A binder for the phenol hydroxylase P2 protein from Bacillales faces a mixed surface. The site is built largely from strands and loops, with aromatic rings lying among acidic and basic side chains. The problem is to cover the rings without leaving polar groups cut off from both water and partners.

Target sequence: MAVVGERSRYVGVDLTNGHVTDAVIESVEQDNPSAKITRFPGYAKVEAIEKLVINRETVEEALGEEWDTEDLQLIVTSYYGFIREWDDDQIIIQWDNV

Starting minibinder, 84 residues: PTLEERQAFVIRVMVRLTANALARYAQSPLGDTKLYRNYVAGFREFVEYIRAGGPEEGLEEVQRRFDDAMLAFKAEYDKLAAAQ

This is the structural model for those sequences.
Amino acid sequence: MAVVGERSRYVGVDLTNGHVTDAVIESVEQDNPSAKITRFPGYAKVEAIEKLVINRETVEEALGEEWDTEDLQLIVTSYYGFIREWDDDQIIIQWDNV
Amino acid sequence: PTLEERQAFVIRVMVRLTANALARYAQSPLGDTKLYRNYVAGFREFVEYIRAGGPEEGLEEVQRRFDDAMLAFKAEYDKLAAAQ
Repeated sequence: MAVVGERSRYVGVDLTNGHVTDAVIESVEQDNPSAKITRFPGYAKVEAIEKLVINRETVEEALGEEWDTEDLQLIVTSYYGFIREWDDDQIIIQWDNV
Repeated sequence: PTLEERQAFVIRVMVRLTANALARYAQSPLGDTKLYRNYVAGFREFVEYIRAGGPEEGLEEVQRRFDDAMLAFKAEYDKLAAAQ
């Protein structure tokens, strides 16, 4: 259950431009109803309200090949929010335990 | 991997990613601002709390201070990046 009274906040990652980033964006847009993507000259900002989920399976579908969630580290230039989960199947960033 | 090992991994990644971002931000036009110094201070406080093994109930306040400082800095940073 969400914490009553806590305002919605964006969480997210900034990713270097490239084909893996494009696949992550496609995954995030599929799996996160509040997804908001902003492209800057040097990076893409990938964010969602309260909770961002990046699912290995949907990244692999978009990428067309196997992908290890640990390899997200290779393209992240910054993040905001709290990394709650980072396992073989998904990465979750959110504010607190909401 | 055990739950403890996964949690330790996440903390190492958070620390490394944040430290790398702060090094890049130091060289930005905001690198000598109060916003940047507050972000560094929030990160340092967070890291020191974790390394000291601080109790769970104190973590919320430390995290909130860090998050607030980070968000204030990044709001201004993104404005500069969008103006490029």

The binder meets this site with helices 1 and 3. All structures and effects on binding described here come from computational prediction, not from laboratory measurement. Each round makes substitutions in the best design so far, and only improvements are carried forward.

## Round 1: L17->R and Y77->V

On binder helix 1, L17 rests against target V76, Y79 and W86, while Y77 on helix 3 meets target Y43. Following L17->R and Y77->V, the binder is predicted to bind far less tightly. No reliable bound arrangement emerges. Burying a charge among nonpolar groups is a plausible cause, though losing the aromatic ring may also matter.

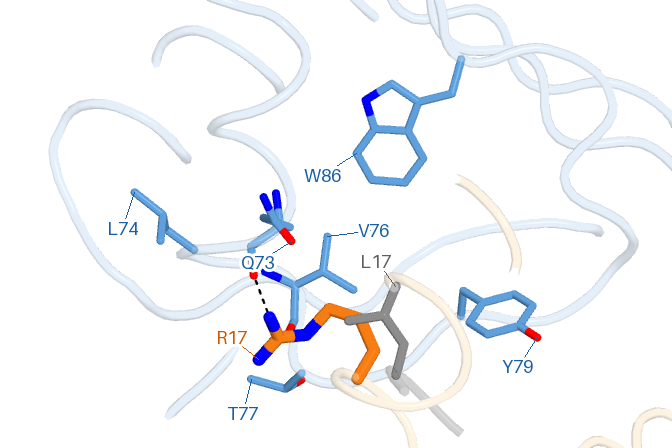
L17->R beside target V76, Y79 and W86, with the old side chain gray, the new one orange and target residues blue. In every panel, a dashed line is a polar contact in that particular model; the text follows the consensus of the predictions, so the two can differ.

## Round 2: V13->N and A81->Y

Binder V13 touches target Q73 and W86, and A81, late in helix 3, touches target F40 and Y43. Introducing V13->N and A81->Y lowers predicted affinity. N13 hydrogen-bonds to the target Q73 backbone, Y81 finds no steady partner, and the binder shifts, separating its Y77 from target Y43. Either added polarity or added bulk could be responsible.

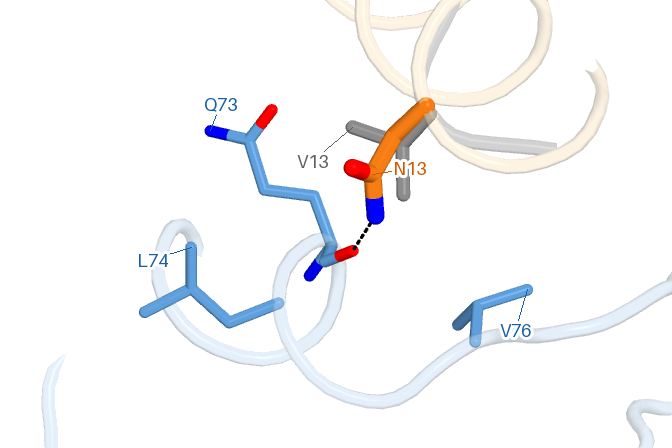
V13->N near target Q73, L74 and V76, with the old binder laid onto the new pose.

## Round 3: M14->Q

M14, on binder helix 1, lies against target Y79. The M14->Q variant is expected to bind about as well as the starting design. Glutamine keeps that contact, reaches target F82 and I83, and hydrogen-bonds to the I83 backbone. Elsewhere, binder K74 loses its salt bridge to target D14. The cost of stripping water from the amide may cancel its gains.

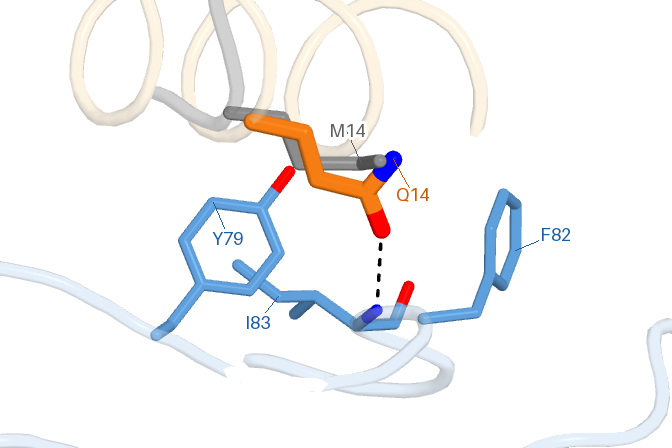
M14->Q with target Y79, F82 and I83.

## Round 4: M14->W and T18->V

Binder M14 contacts target Y79, which T18, a helical turn away, only grazes. Following M14->W and T18->V, the modelled complex is less stable. Both new side chains meet target Y79, and W14 also reaches target I83, so the contacts do not explain the loss.

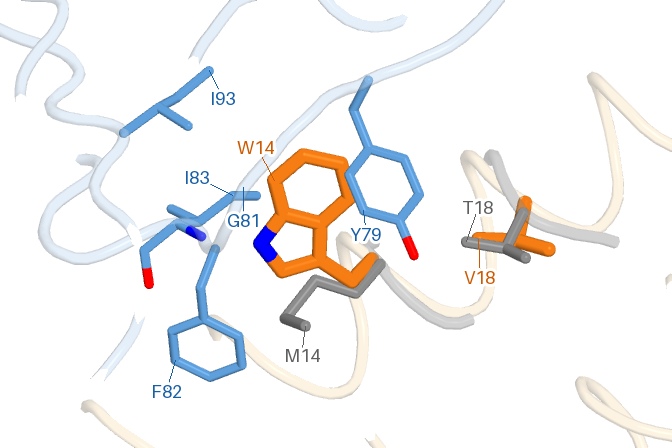
M14->W and T18->V with target Y79, F82 and I83.

## Round 5: V10->L

V10, on binder helix 1, sits against target I83. With V10->L, the binder is predicted to bind more tightly, and the substitution is carried forward. Leucine extends along the target strand over I83, R84, E85 and W86. Its longer nonpolar side chain probably covers this stretch more fully in the present design.

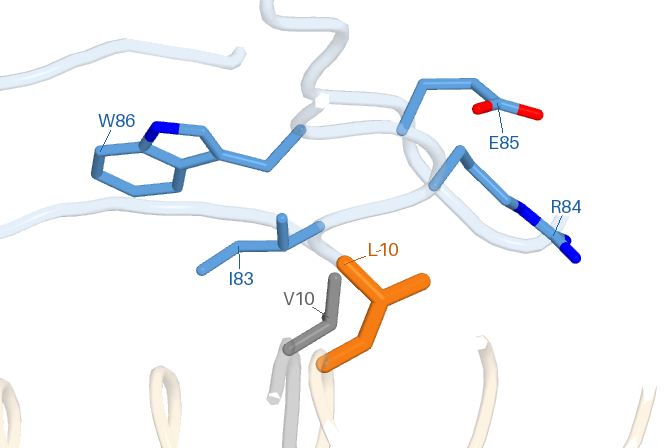
V10->L with target I83, R84, E85 and W86.

## Round 6: R24->Q and D78->A

Binder R24 leans on target T77. On helix 3, D78 touches target F40, hydrogen-bonds to target Y43 and forms a salt bridge with target K45, although the target's acidic D14 is close. Introducing R24->Q and D78->A sharply decreases computed affinity. The binder can no longer be placed with confidence. Losing the aspartate's polar network is a likely reason, but the arginine's share is unknown.

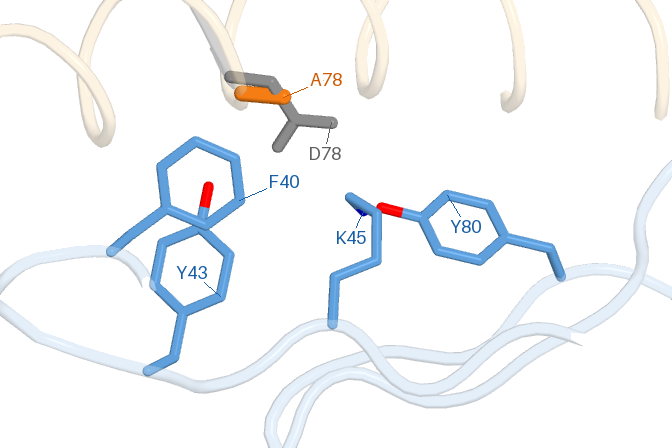
D78->A near target F40, Y43 and K45, with the variant laid onto the earlier design's pose.

## Round 7: A21->G and A82->G

Binder A21 just brushes target T77, and binder A82 rests on target F40. The variant with A21->G and A82->G is expected to bind less tightly than the best design so far. Both glycines make only glancing contact, though binder T18 gains a hydrogen bond to target Y79. Glycine's flexibility may loosen the helices, adding to the cost of reduced packing.

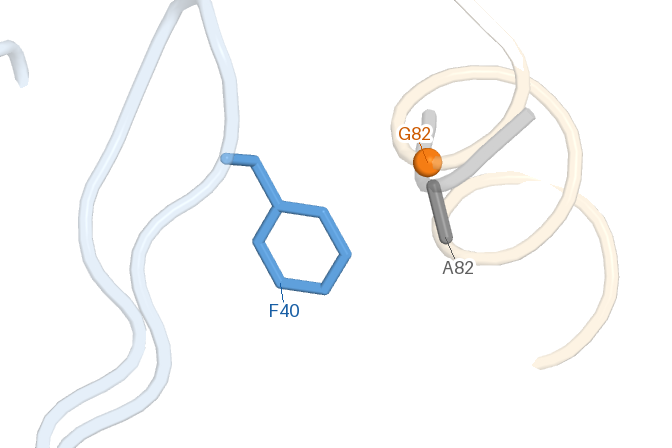
A82->G beside target F40.

## Round 8: M14->F and K74->W

Binder M14 touches target Y79. K74, on binder helix 3, lies along target Y80 and hydrogen-bonds to target S78 and the Y79 backbone. After M14->F and K74->W, the predicted complex is far less stable. With no dependable structure to inspect, one can only suspect that either ring, or both, is too bulky.

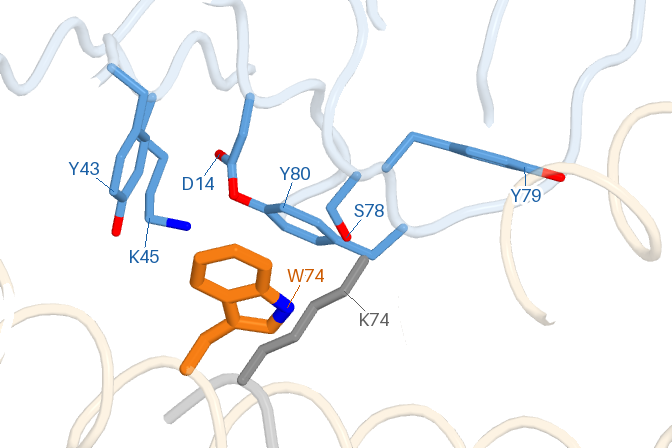
K74->W with target D14, K45, S78, Y79 and Y80.

## Round 9: F9->R and A81->M

F9, on binder helix 1, contacts target W86, and binder A81 contacts target F40 and Y43. Following F9->R and A81->M, predicted binding is about as tight as before. The arginine forms a salt bridge with target E70 and a hydrogen bond to the target W86 backbone, while M81 retains only target Y43. Both substitutions may be neutral, or their effects may cancel.

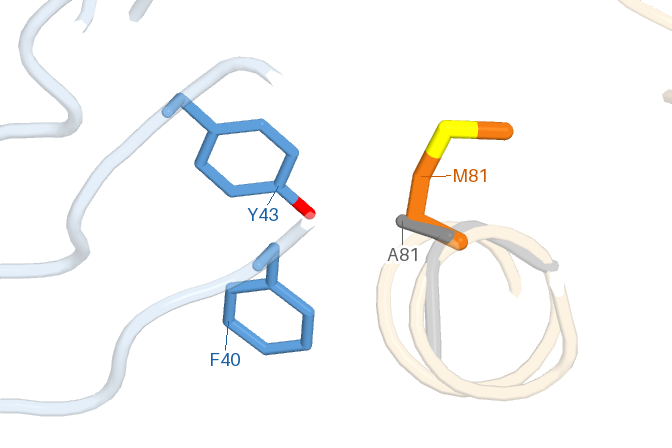
A81->M with target F40 and Y43.

## Round 10: L10->G

Binder L10 spans the target strand from I83 to W86. Introducing L10->G decreases modelled affinity. Glycine scarcely reaches target I83, and despite some new contacts nearby, binder L17 loses target Q73 and W86. A side chain here probably both covers the strand and steadies helix 1.

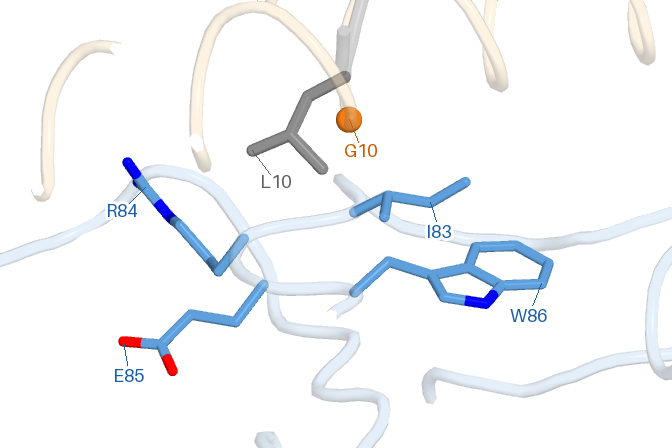
L10->G with target I83, R84, E85 and W86.

## Round 11: D78->L and A82->N

Binder D78 bonds with target Y43 and K45 and, like binder A82, touches target F40. The variant carrying D78->L and A82->N is expected to bind far less tightly. It has no trustworthy placement on the target. As in round 6, the carboxylate is gone, which suggests that it matters, although neither round removes it alone.

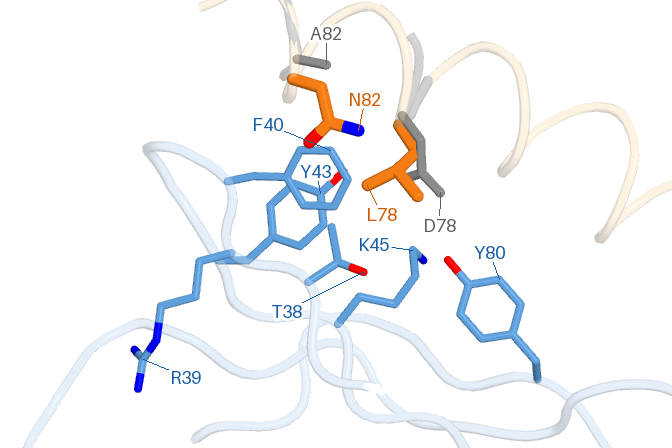
D78->L and A82->N near target F40, Y43 and K45, with the variant laid onto the earlier design's pose.

## Round 12: F9->R and E56->Y

Binder F9 lies against target W86, whereas E56, early in helix 3, has no lasting target contact. Following F9->R and E56->Y, the computed complex is far more stable, and both substitutions are kept.

Binder R9 again pairs with target E70 and bonds to the W86 backbone. Y56 settles on target F82, joined by binder M14 and L59. Since the arginine made the same contacts in round 9 without a net gain, this hydrophobic cluster is an attractive explanation, but neither substitution is tested alone.

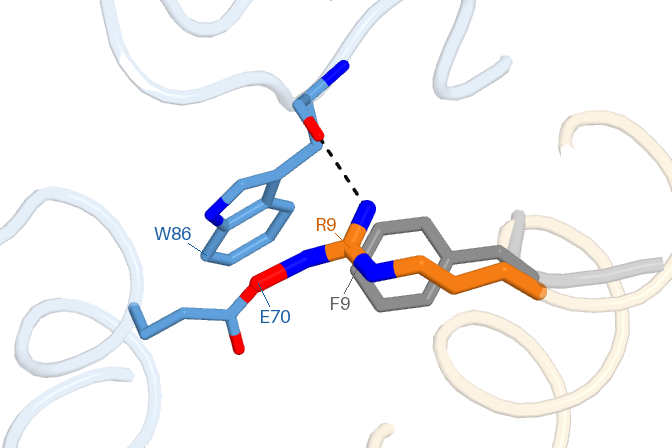
F9->R with target E70 and W86.

## Round 13: M70->L and A81->Q

On binder helix 3, M70 covers target Y80, and A81 meets target F40 and Y43. With M70->L and A81->Q, the binder is predicted to bind more tightly, so both are carried forward. L70 keeps target Y80 and Q81 keeps target Y43, while binder L17 gains target Q73 and binder Q63 packs against target Y79. The helices may seat better, though the credit cannot be divided.

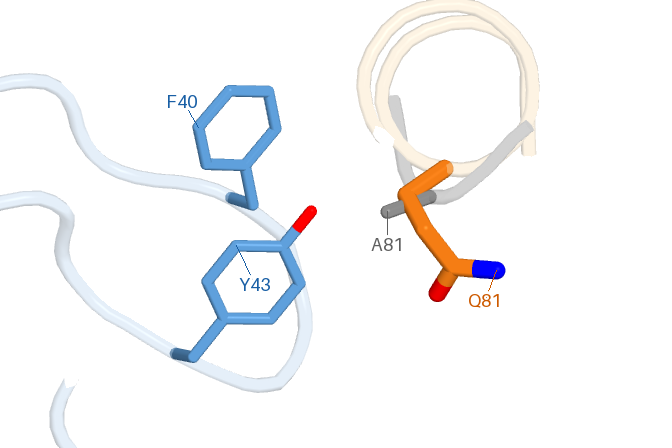
A81->Q with target F40 and Y43.

## Round 14: L17->K and R64->K

Binder L17 nestles among target Q73, V76, Y79 and W86. R64, on binder helix 3, touches target W95 near the target's own R9. Introducing L17->K and R64->K greatly reduces predicted affinity. K64 still touches target W95, but K17 trades its packing for a hydrogen bond to the target V76 backbone. Together with round 1, this suggests that the patch tolerates a positive charge poorly.

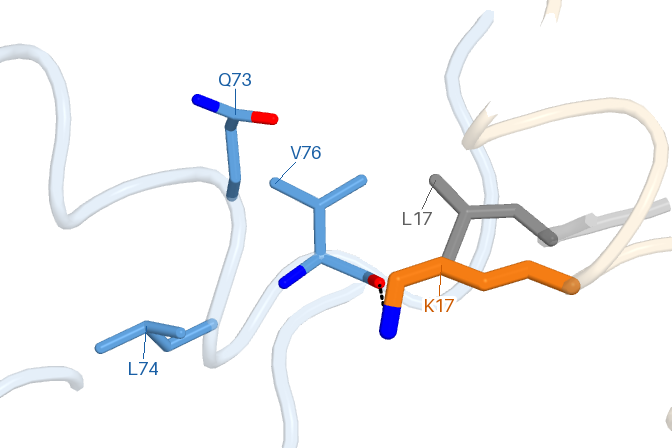
L17->K near target Q73, L74 and V76, with the old binder laid onto the new pose.

## Round 15: L10->V

Binder L10 now rests on target W86. The L10->V variant is expected to bind about as well as the best design so far, and leucine stays. Valine contacts target I83 and E85 instead. Leucine's earlier advantage apparently depends on context, and the intervening substitutions may have made its reach unnecessary.

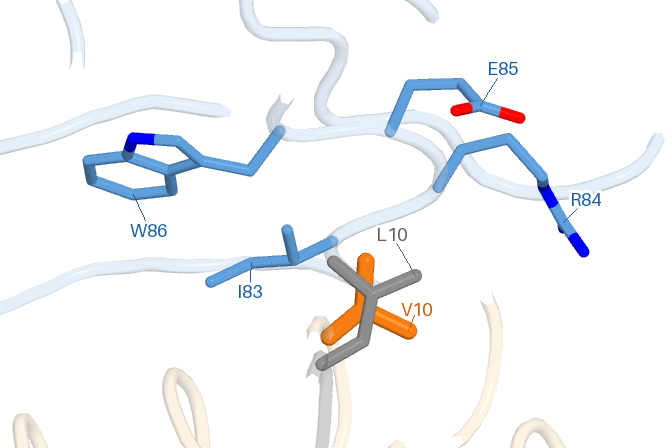
L10->V with target I83, E85 and W86.

## Round 16: K74->A

Binder K74 now forms a salt bridge with target D14 and touches target Y80, close to the like charge of target K45. Following K74->A, the modelled complex is about equally stable, and lysine stays. Alanine still reaches target Y80. Losing an attraction and a repulsion together may leave little net change.

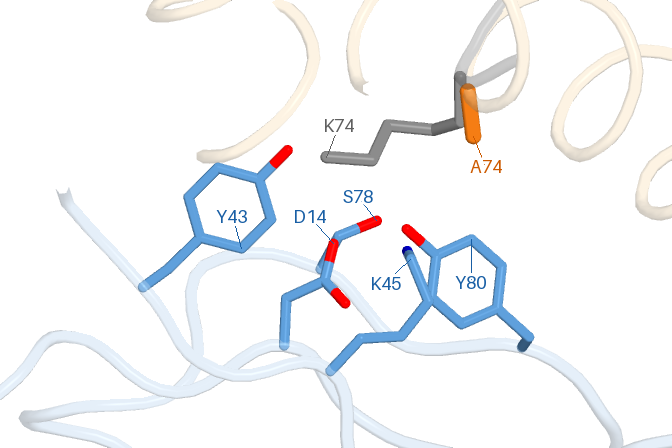
K74->A with target D14, K45 and Y80.

## Round 17: K74->Y and Q81->F

Binder K74 sits by target D14, K45 and Y80, and binder Q81 touches target Y43. After K74->Y and Q81->F, the binder is predicted to bind far less tightly. Y74 hydrogen-bonds to target S78 and the Y79 backbone, and F81 covers target F40 and Y43. However, the packing that binder L17 and Q63 gained in round 13 disappears. The rings may fit locally at the expense of the wider interface, though the contacts hardly explain so large a loss.

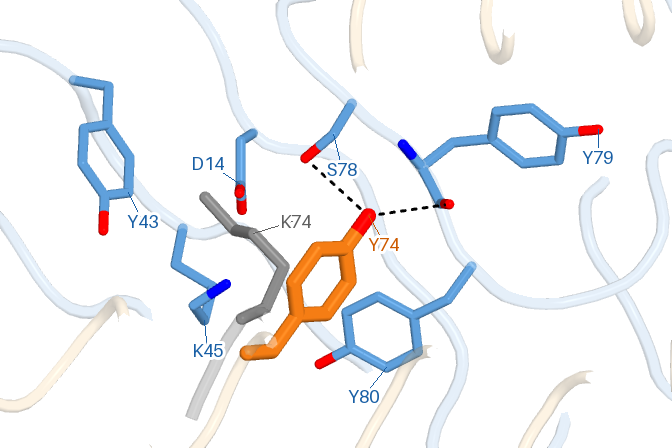
K74->Y with target S78, Y79 and Y80.

## What the target asks of a binder

The best design overall comes from round 13. It carries F9->R, V10->L, E56->Y, M70->L and A81->Q, and is predicted to bind far better than the start, with a confidently modelled interface.

Final sequence: PTLEERQARLIRVMVRLTANALARYAQSPLGDTKLYRNYVAGFREFVEYIRAGGPYEGLEEVQRRFDDALLAFKAEYDKLQAAQ

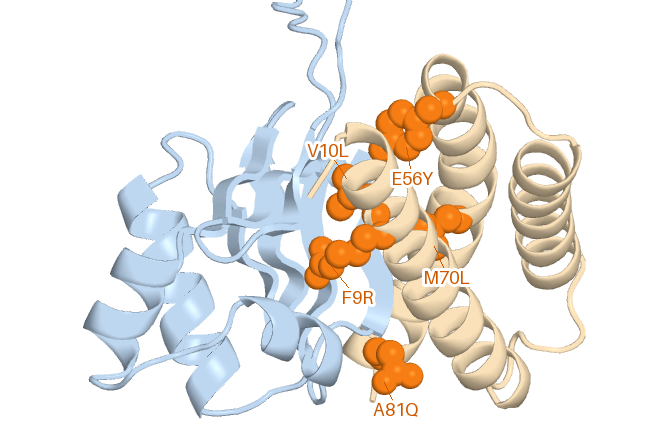
The final complex, with the target pale blue, the binder pale orange and side chains that differ from the start as orange spheres.

On binder helix 1, the predictions favor moderately sized nonpolar side chains: leucine at 17 against target V76, Y79 and W86, valine at 13, and leucine or, in the final context, valine at 10. Position 14 accepts methionine or glutamine, and arginine at 9 complements target E70.

On helix 3, they favor tyrosine at 56 against target F82, leucine at 70 together with glutamine at 81, and aspartate at 78 to engage target Y43 and K45. Position 74 can be lysine or alanine.

The predictions disfavor a positive charge at 17, loss of the carboxylate at 78, glycine along the contacting helices, and aromatic rings at 14, 74 or 81. Apart from glycine at 10, these warnings rest on paired substitutions, so they remain inferences from recurring patterns.